Scientist: The target is UPF0235 protein KGQ41_04505, from an Alphaproteobacteria bacterium.

Target sequence: MGDYLSISGNTATLRIRLTPKAAKNGIGGTFTDEKGNVWLKASVTAVPEKGRANEALIELLSKTFKIRKTAITLASGETDRHKIFKISDIDEAATVRMRAPASAS

Starting minibinder sequence: SEEKEKKRIDEMLKFHMNGYDGSGKPSPEDLEDAAESLKEYIKKLKHLRPFLLEKVKEFEEFVKNLPGYEKRKKIILKEIEKLKKMLQ

In silico complex, binder last:
């Protein structure tokens, strides 16, 4: 449940499964892949071309978790639904906010 | 407009049926995403029930004719039946 988010010092690693061209923007729920990795589900209405869905996702993460956009870096998955983000300068309040969507089932 | 909404739904289905990677070979995850997106449109756009039913049936036929993934397809086809019930 909680392994979509890992913390090392003041840096978080966040695993997202993105659905682009969705009916709405949203974050909530988890998905467990074949390898047992847990991903936080997110959807954006934006198209996936030319990085538009990735930018919309960063905006959604920033707004939802109250984290500066400049602190959110896409570490892998530029063209994959399974994306890994690095988030710098996190504190305990941000950590609590990032774990909250997993409890909404 | 209604026509813009229909075009958006058509483009969403086309995207997933071509696969997230653009290969033309959707994965079971692509099919799951398509079904979930249709479900959200069914909830949101009740004025488009006949069109959405047409798209759900189109998606069902696509899944039935897609070779491979037989175990995962059974699960997805059950989800599609739930979508049809939402449209009744």
């Amino acid at each position: 449940m909680g392994d979509y988010l890992s913390i090392s010092g003041n840096t978080a690693t966040l695993r997202i499964r993105l659905t682009p061209k969705a009916a709405k923007n949203g974050i909530g729920g988890t998905f467990t892949d074949e390898k047992g990795n847990v991903w936080l589900k997110a959807s954006v209405t934006a198209v996936p071309e030319k990085g538009r869905a990735n930018e919309a996702l960063i905006e959604l993460l920033s707004k939802t978790f109250k984290i500066r956009k400049t602190a959110i870096t896409l570490a892998s998955g530029e063209t994959d639904r399974h994306k890994i983000f690095k988030i710098s300068d996190i504190d305990e309040a941000a950590t609590v906010r990032m774990r909250a969507p997993a409890s909404a089932s | 407009s209604e026509e813009k909404e229909k075009k958006r739904i058509d483009e969403m289905l086309k995207f997933h049926m071509n696969g997230y990677d653009g290969s033309g070979k959707p994965s079971p995850e692509d099919l799951e995403d398509a079904a979930e997106s249709l479900k959200e449109y069914i909830k949101k756009l009740k004025h488009l029930r006949p069109f959405l039913l047409e798209k759900v049936k189109e998606f069902e036929e696509f899944v039935k004719n897609l070779p491979g993934y037989e175990k995962r397809k059974k699960i997805i086809l059950k989800e599609i039946e739930k979508l049809k019930k939402m449209l009744q």

Colleague: Every complex we discuss is a computed model, and every binding outcome is a prediction drawn from such models rather than a measurement.

Scientist: The first round makes Glu32→Val in the binder's second helix. What happens?

Colleague: Predicted binding is about the same, so the starting design remains our template. Glu32 forms a salt bridge with target Arg17, which valine only grazes. Binder Glu29 picks up a bridge to that arginine, which may compensate.

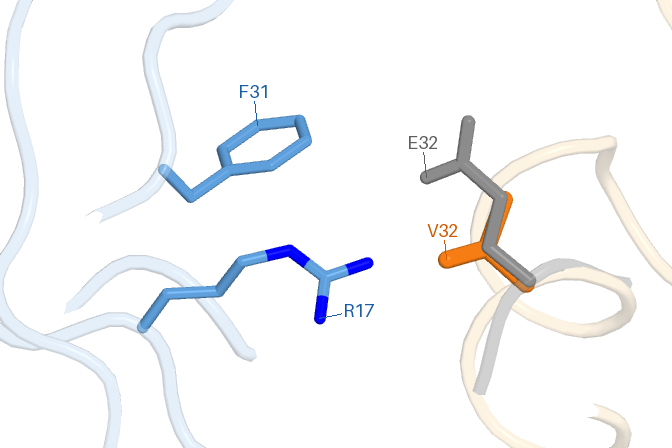
Glu32→Val beside target Arg17 and Phe31, with the old side chain gray, the new one orange and target residues blue. Only one of the repeated predictions is pictured each time, with dashes for its possible hydrogen bonds; some don't hold up in repeat predictions, and the text doesn't count them.

Scientist: What about Asp33→Lys, next along that helix?

Colleague: It is predicted to bind far more weakly, and the template stays. Asp33 forms salt bridges with target Arg17 and Arg81, and both packs against and hydrogen-bonds to target Thr19. The lysine variant has no reliable placement, plausibly because it would put a positive charge between those arginines.

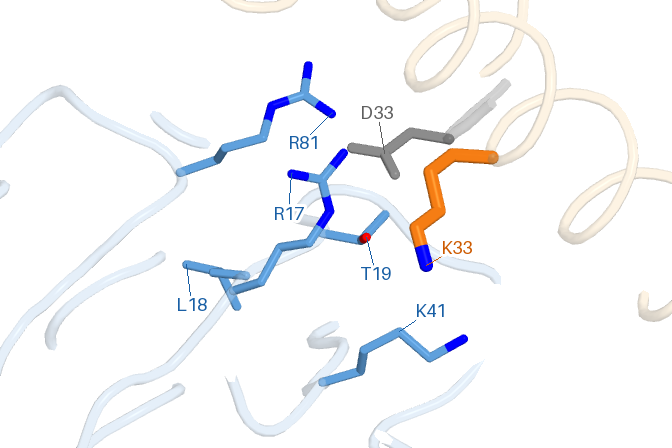
Asp33→Lys with target Arg17, Thr19, Lys41 and Arg81.

Scientist: And Phe15→Arg in the first helix, together with Tyr41→Phe in the second?

Colleague: Much weaker binding is predicted, so neither is kept. In the template, Phe15 rests against target Pro20, Lys21 and Pro48, and Tyr41 against target Ala23. The variant's position is uncertain. Proline rings make good partners for an aromatic face, so arginine may fit poorly, but this round cannot separate the edits.

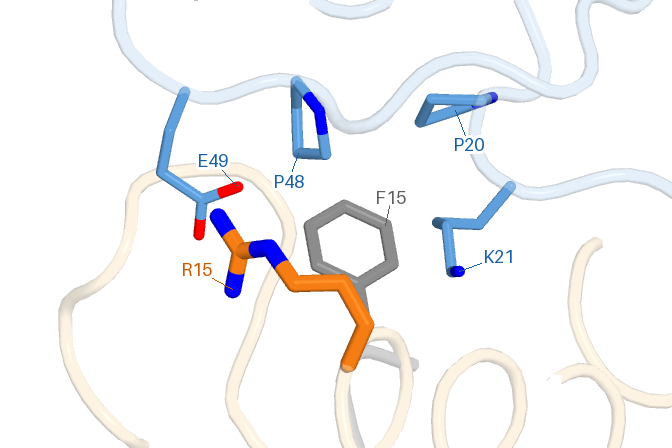
Phe15→Arg near target Pro20, Lys21 and Pro48.

Scientist: Suppose Tyr41→Phe comes with Ser37→Thr, one helical turn away?

Colleague: That design is predicted to bind far more tightly and becomes the template. Ser37 only brushes target Thr19 and Ala22, whereas threonine, with its extra methyl group, packs against Ala22. Phe41 keeps tyrosine's contact with target Ala23 without the hydroxyl.

A more nonpolar surface probably suits these alanines, though the credit belongs to the pair. The gain comes even though binder Asp33 loses its hydrogen bond to target Thr19, and binder Glu40 its salt bridge to target Lys24.

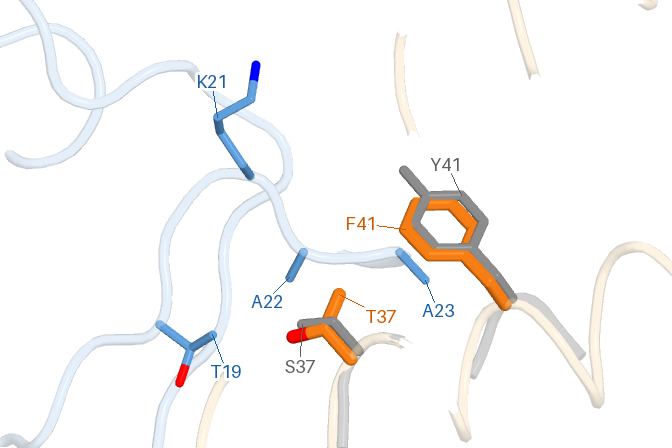
Ser37→Thr and Tyr41→Phe beside target Thr19, Ala22 and Ala23.

Scientist: From that template, what does Glu40→Arg do in the second helix?

Colleague: It weakens predicted binding greatly and is dropped. Either side chain only skims target Ala23 and Lys24, and binder Asp33 even regains its hydrogen bond to target Thr19, so direct contacts don't explain the loss. Repulsion from target Lys24 might, since charges act without touching.

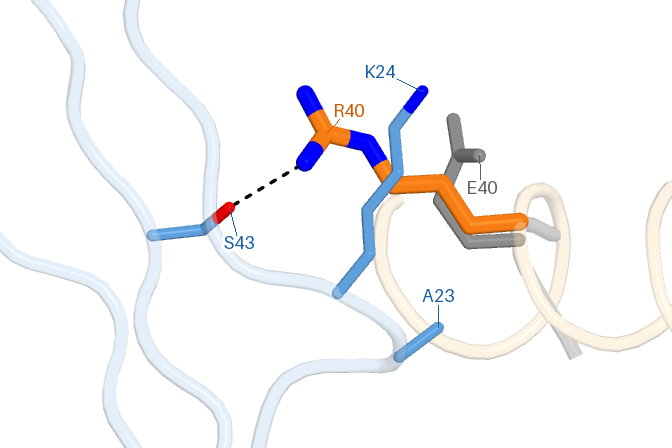
Glu40→Arg near target Ala23, Lys24 and Ser43.

Scientist: How about Phe15→Leu in the first helix with Asp33→Asn in the second?

Colleague: This variant is expected to bind far more weakly, so the template holds. It has no dependable pose to inspect. Leucine would remove the flat ring lying against target Pro20 and Pro48, while asparagine would remove the charge paired with target Arg17 and Arg81. Either could matter, conservative as both edits look.

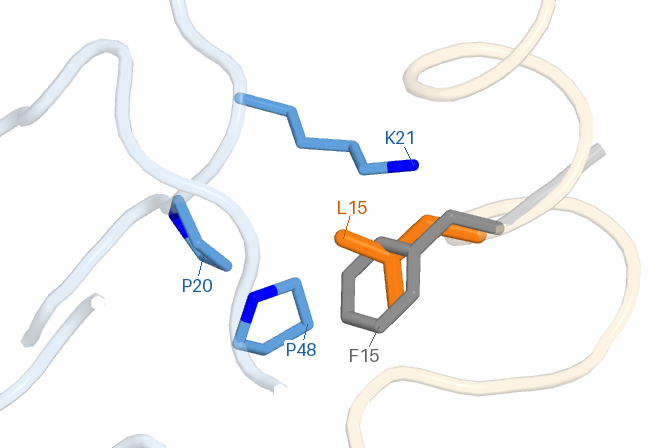
Phe15→Leu with target Pro20, Lys21 and Pro48.

Scientist: Next come Tyr20→Val, in the loop between those helices, and Glu40→Trp. What is the result?

Colleague: The prediction is for much weaker binding, and both are discarded. Binder Tyr20 lies against target Pro20, Thr79, Asp80 and Arg81, a patch that valine is probably too short to span. Tryptophan swaps a negative charge for bulk near target Lys24. The variant cannot be placed with confidence, so both explanations are inferences.

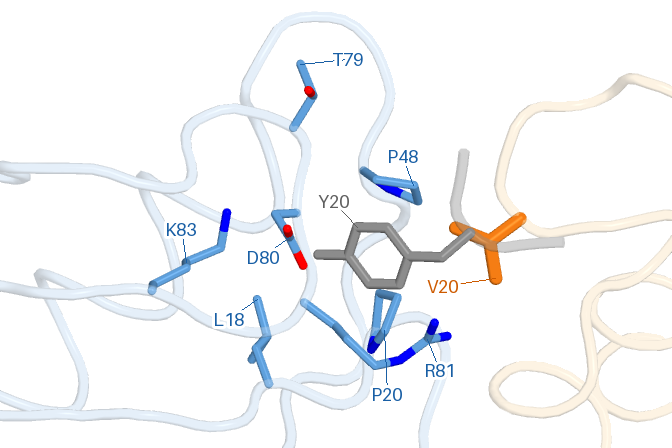
Tyr20→Val among target Pro20, Thr79, Asp80 and Arg81.

Scientist: What does Arg8→Glu do in the first helix?

Colleague: With it, the design is predicted to bind more tightly, and it joins the template. Arg8 hydrogen-bonds to the backbone of target Ala22, which glutamate hardly reaches, while binder Asp33 recovers its hydrogen bond to target Thr19. My inference is that a negative charge suits the target loop carrying Lys21 and Lys24 well enough to outweigh the lost bond.

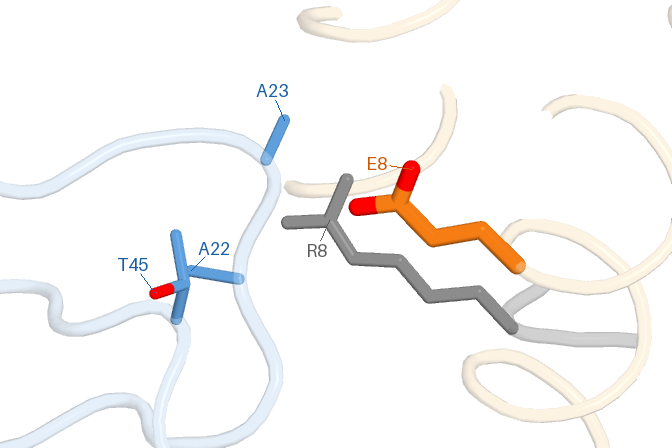
Arg8→Glu near target Ala22, Ala23 and Thr45.

Scientist: And Glu29→Gln with Thr37→Trp, both in the second helix?

Colleague: Predicted binding falls sharply, leaving the template unchanged. Glu29 has a backbone hydrogen bond with target Arg17 and packs against it and target Arg81; glutamine would remove a charge beside them. Tryptophan may be too large where threonine meets target Ala22. With no trustworthy pose and simultaneous edits, the cause stays open.

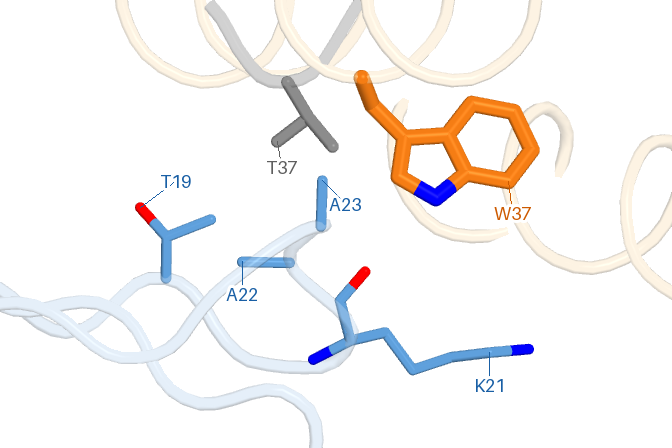
Thr37→Trp with target Thr19, Lys21, Ala22 and Ala23.

Scientist: What follows from Tyr20→Arg in the loop and Lys44→Asn in the second helix?

Colleague: That design is predicted to bind far more weakly and is set aside. Tyrosine's packing gives way to an arginine close to target Arg81, where like charges probably repel. Asn44 loses lysine's hydrogen bond to the backbone of target Ala23.

Elsewhere, binder Glu11 loses its salt bridge to target Lys21, binder Phe15 leaves target Pro20, and binder Glu29 loses its backbone bond with target Arg17. New links from binder His16 to the target's Lys21 backbone and from binder Glu40 to target Lys24 apparently don't compensate.

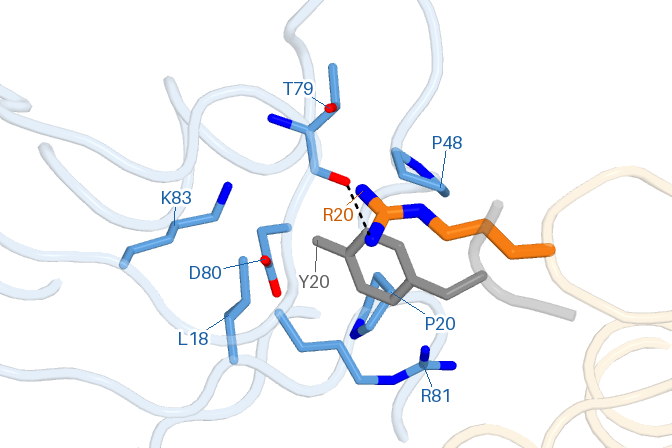
Tyr20→Arg beside target Pro20, Asp80 and Arg81.

Scientist: How does the second helix take Glu36→Lys plus Glu40→Leu?

Colleague: Binding is modelled as much weaker, so neither carries forward. In the template, Glu36 forms a salt bridge with target Lys41, and Glu40 sits near target Lys24. The variant finds no convincing placement, perhaps because reversing one charge and erasing the other reduces attraction to this basic surface.

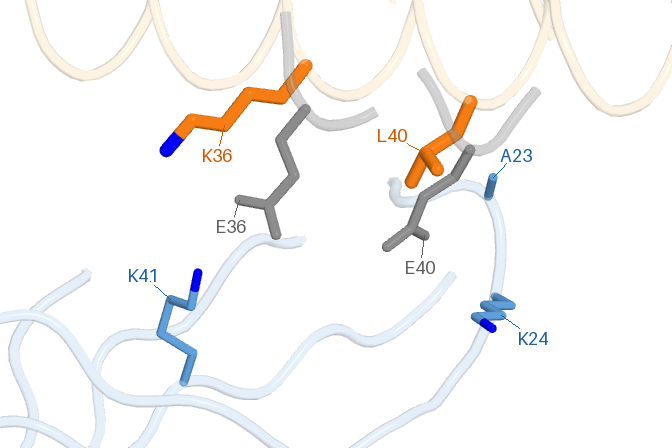
Glu36→Lys and Glu40→Leu with target Ala23, Lys24 and Lys41.

Scientist: What about Phe15→Tyr in the first helix and Asp33→Val in the second?

Colleague: The variant is predicted to bind more weakly, and the template stays. Tyr15 preserves the ring's contacts with target Pro20, Lys21 and Pro48. Val33 packs against target Thr19 and Arg81 but gives up aspartate's salt bridges and hydrogen bond.

Binder Glu32 and Glu36 also lose their bridges, while binder Glu29 trades its backbone bond for a bridge to target Arg17 and reaches target Phe31 and His82. The disturbed charge network seems the likelier cause, though neither edit is tested alone.

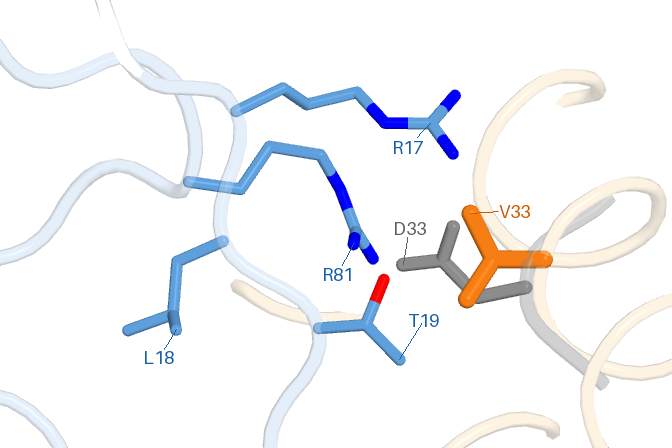
Asp33→Val among target Arg17, Leu18, Thr19 and Arg81.

Scientist: Back in the first helix, what happens with Glu8→Leu?

Colleague: Weaker binding is predicted, so glutamate remains. Glu8 only grazes target Ala22, and leucine only grazes target Lys21, so packing explains little. The result fits the idea that this position contributes through negative charge near the target's lysines.

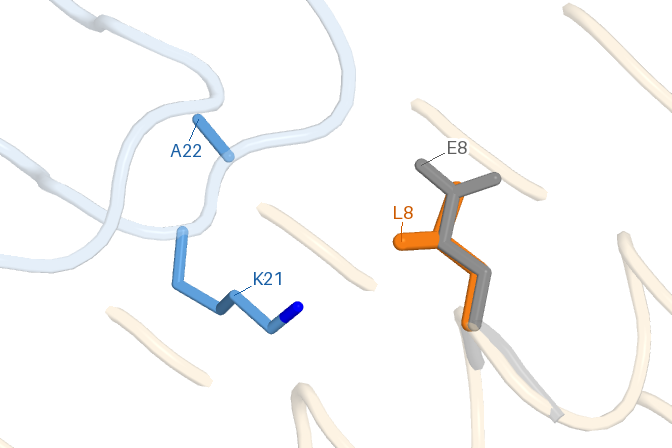
Glu8→Leu near target Lys21 and Ala22.

Scientist: And Thr37→Ser with Phe41→Tyr, restoring the original second helix?

Colleague: That design is predicted to bind far more weakly, so Thr37 and Phe41 stay. Tyrosine still rests on target Ala23, but serine merely brushes target Ala22 and its neighbours. The pair therefore matters with binder Glu8 present too. The contacts point toward threonine's packing, though the edits again move together.

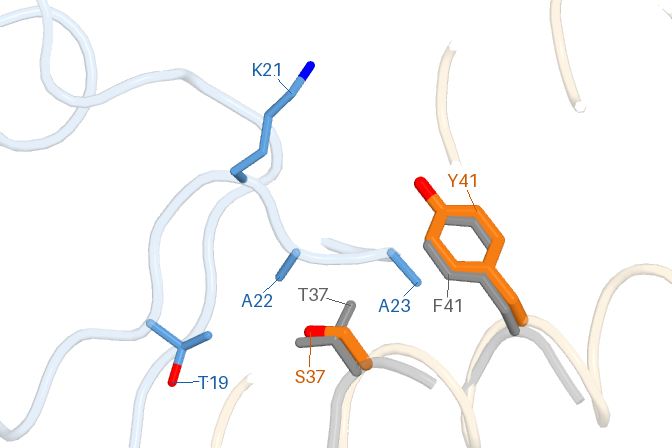
Thr37→Ser and Phe41→Tyr beside target Thr19, Ala22 and Ala23.

Scientist: What do Glu11→Gln and Met12→Gln do in the first helix?

Colleague: They greatly weaken predicted binding and are not kept. Both original residues engage target Lys21, Glu11 through a salt bridge and Met12 through packing. Lysine has a charged tip on a hydrocarbon stem, and neutral, polar glutamines may serve neither part as well. The variant's pose is too uncertain to confirm that.

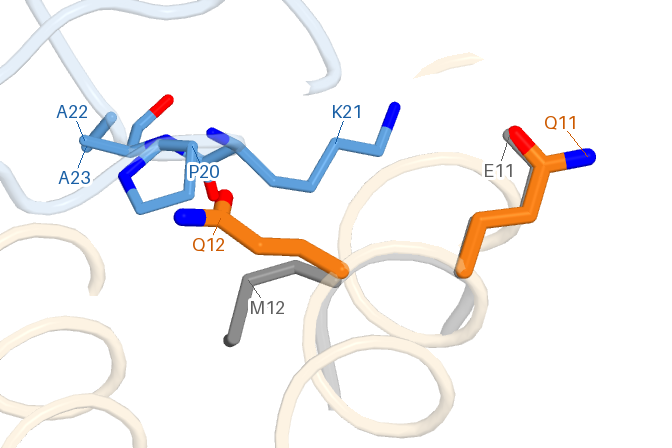
Glu11→Gln and Met12→Gln, laid onto the template's pose, near target Pro20, Lys21 and Ala22.

Scientist: How about Thr37→Glu alone, in the second helix?

Colleague: It is predicted to bind far more weakly, and the template keeps threonine. Glutamate packs against target Thr19 and Ala22 and hydrogen-bonds to the backbone of target Ala23. Binder Glu40 regains its bridge to target Lys24, while binder Met12 comes away from target Lys21. These contacts don't readily explain so large a loss. Partly burying a longer, charged side chain may cost more than the new bonds repay.

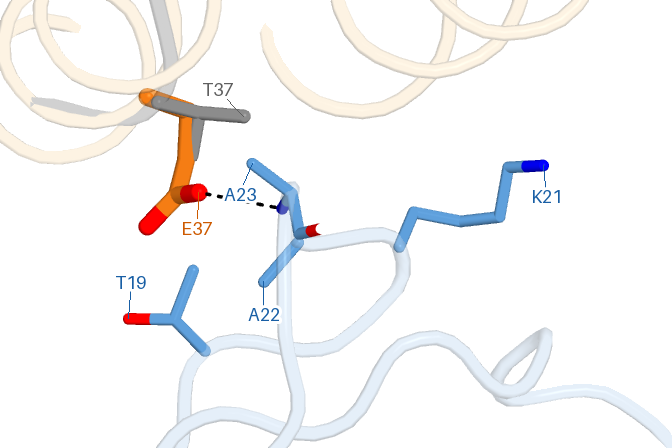
Thr37→Glu with target Thr19, Lys21, Ala22 and Ala23.

Scientist: Which design comes out best overall?

Colleague: The one carrying Arg8→Glu, Ser37→Thr and Tyr41→Phe. It is predicted to bind far more tightly than the starting design, with a confidently modelled interface.

Final sequence: SEEKEKKEIDEMLKFHMNGYDGSGKPSPEDLEDAAETLKEFIKKLKHLRPFLLEKVKEFEEFVKNLPGYEKRKKIILKEIEKLKKMLQ

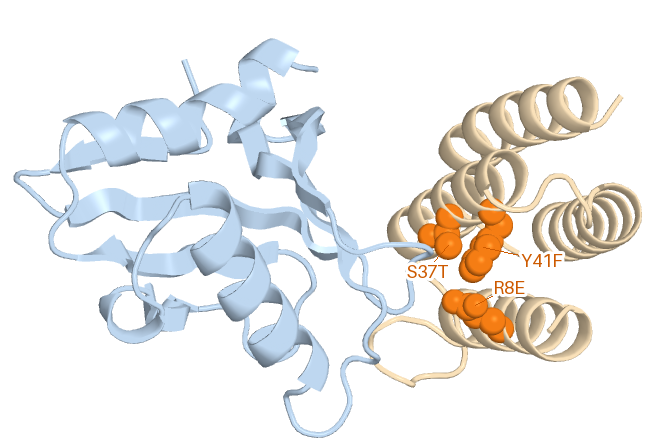
The whole final complex, with the target pale blue, the binder pale orange and side chains that differ from the start as orange spheres.

Scientist: So what does this target want from a binder?

Colleague: The predictions favor an acidic face with well-fitted nonpolar patches. Binder Asp33 sits between target Arg17 and Arg81, supported by binder Glu29, Asp30 and the more replaceable Glu32. Binder Glu11 and Glu36 pair with target Lys21 and Lys41 respectively, and glutamate is favored at binder positions 8 and 40 despite little direct contact.

For packing, the models favor aromatic rings at binder positions 15 and 20 around target Pro20, binder Met12 along target Lys21, and binder Thr37 and Phe41 together over target Ala22 and Ala23. Positive residues have specific partners: binder Lys44 bonds to the backbone of target Ala23, and Arg72, in the binder's fourth helix, bridges to target Glu34. Several of these preferences rest on paired edits, and those for Asp30 and Arg72 on modelled contacts alone.

The predictions argue against positive charge at binder positions 8, 33 and 40, and against glutamate at 37. Less directly, they disfavor losing the rings at 15 and 20, losing the acid at 33 or 36, or adding bulk at 37. Negative charge appears to belong near the target's arginines and lysines, and a compact, uncharged side chain against its Ala22.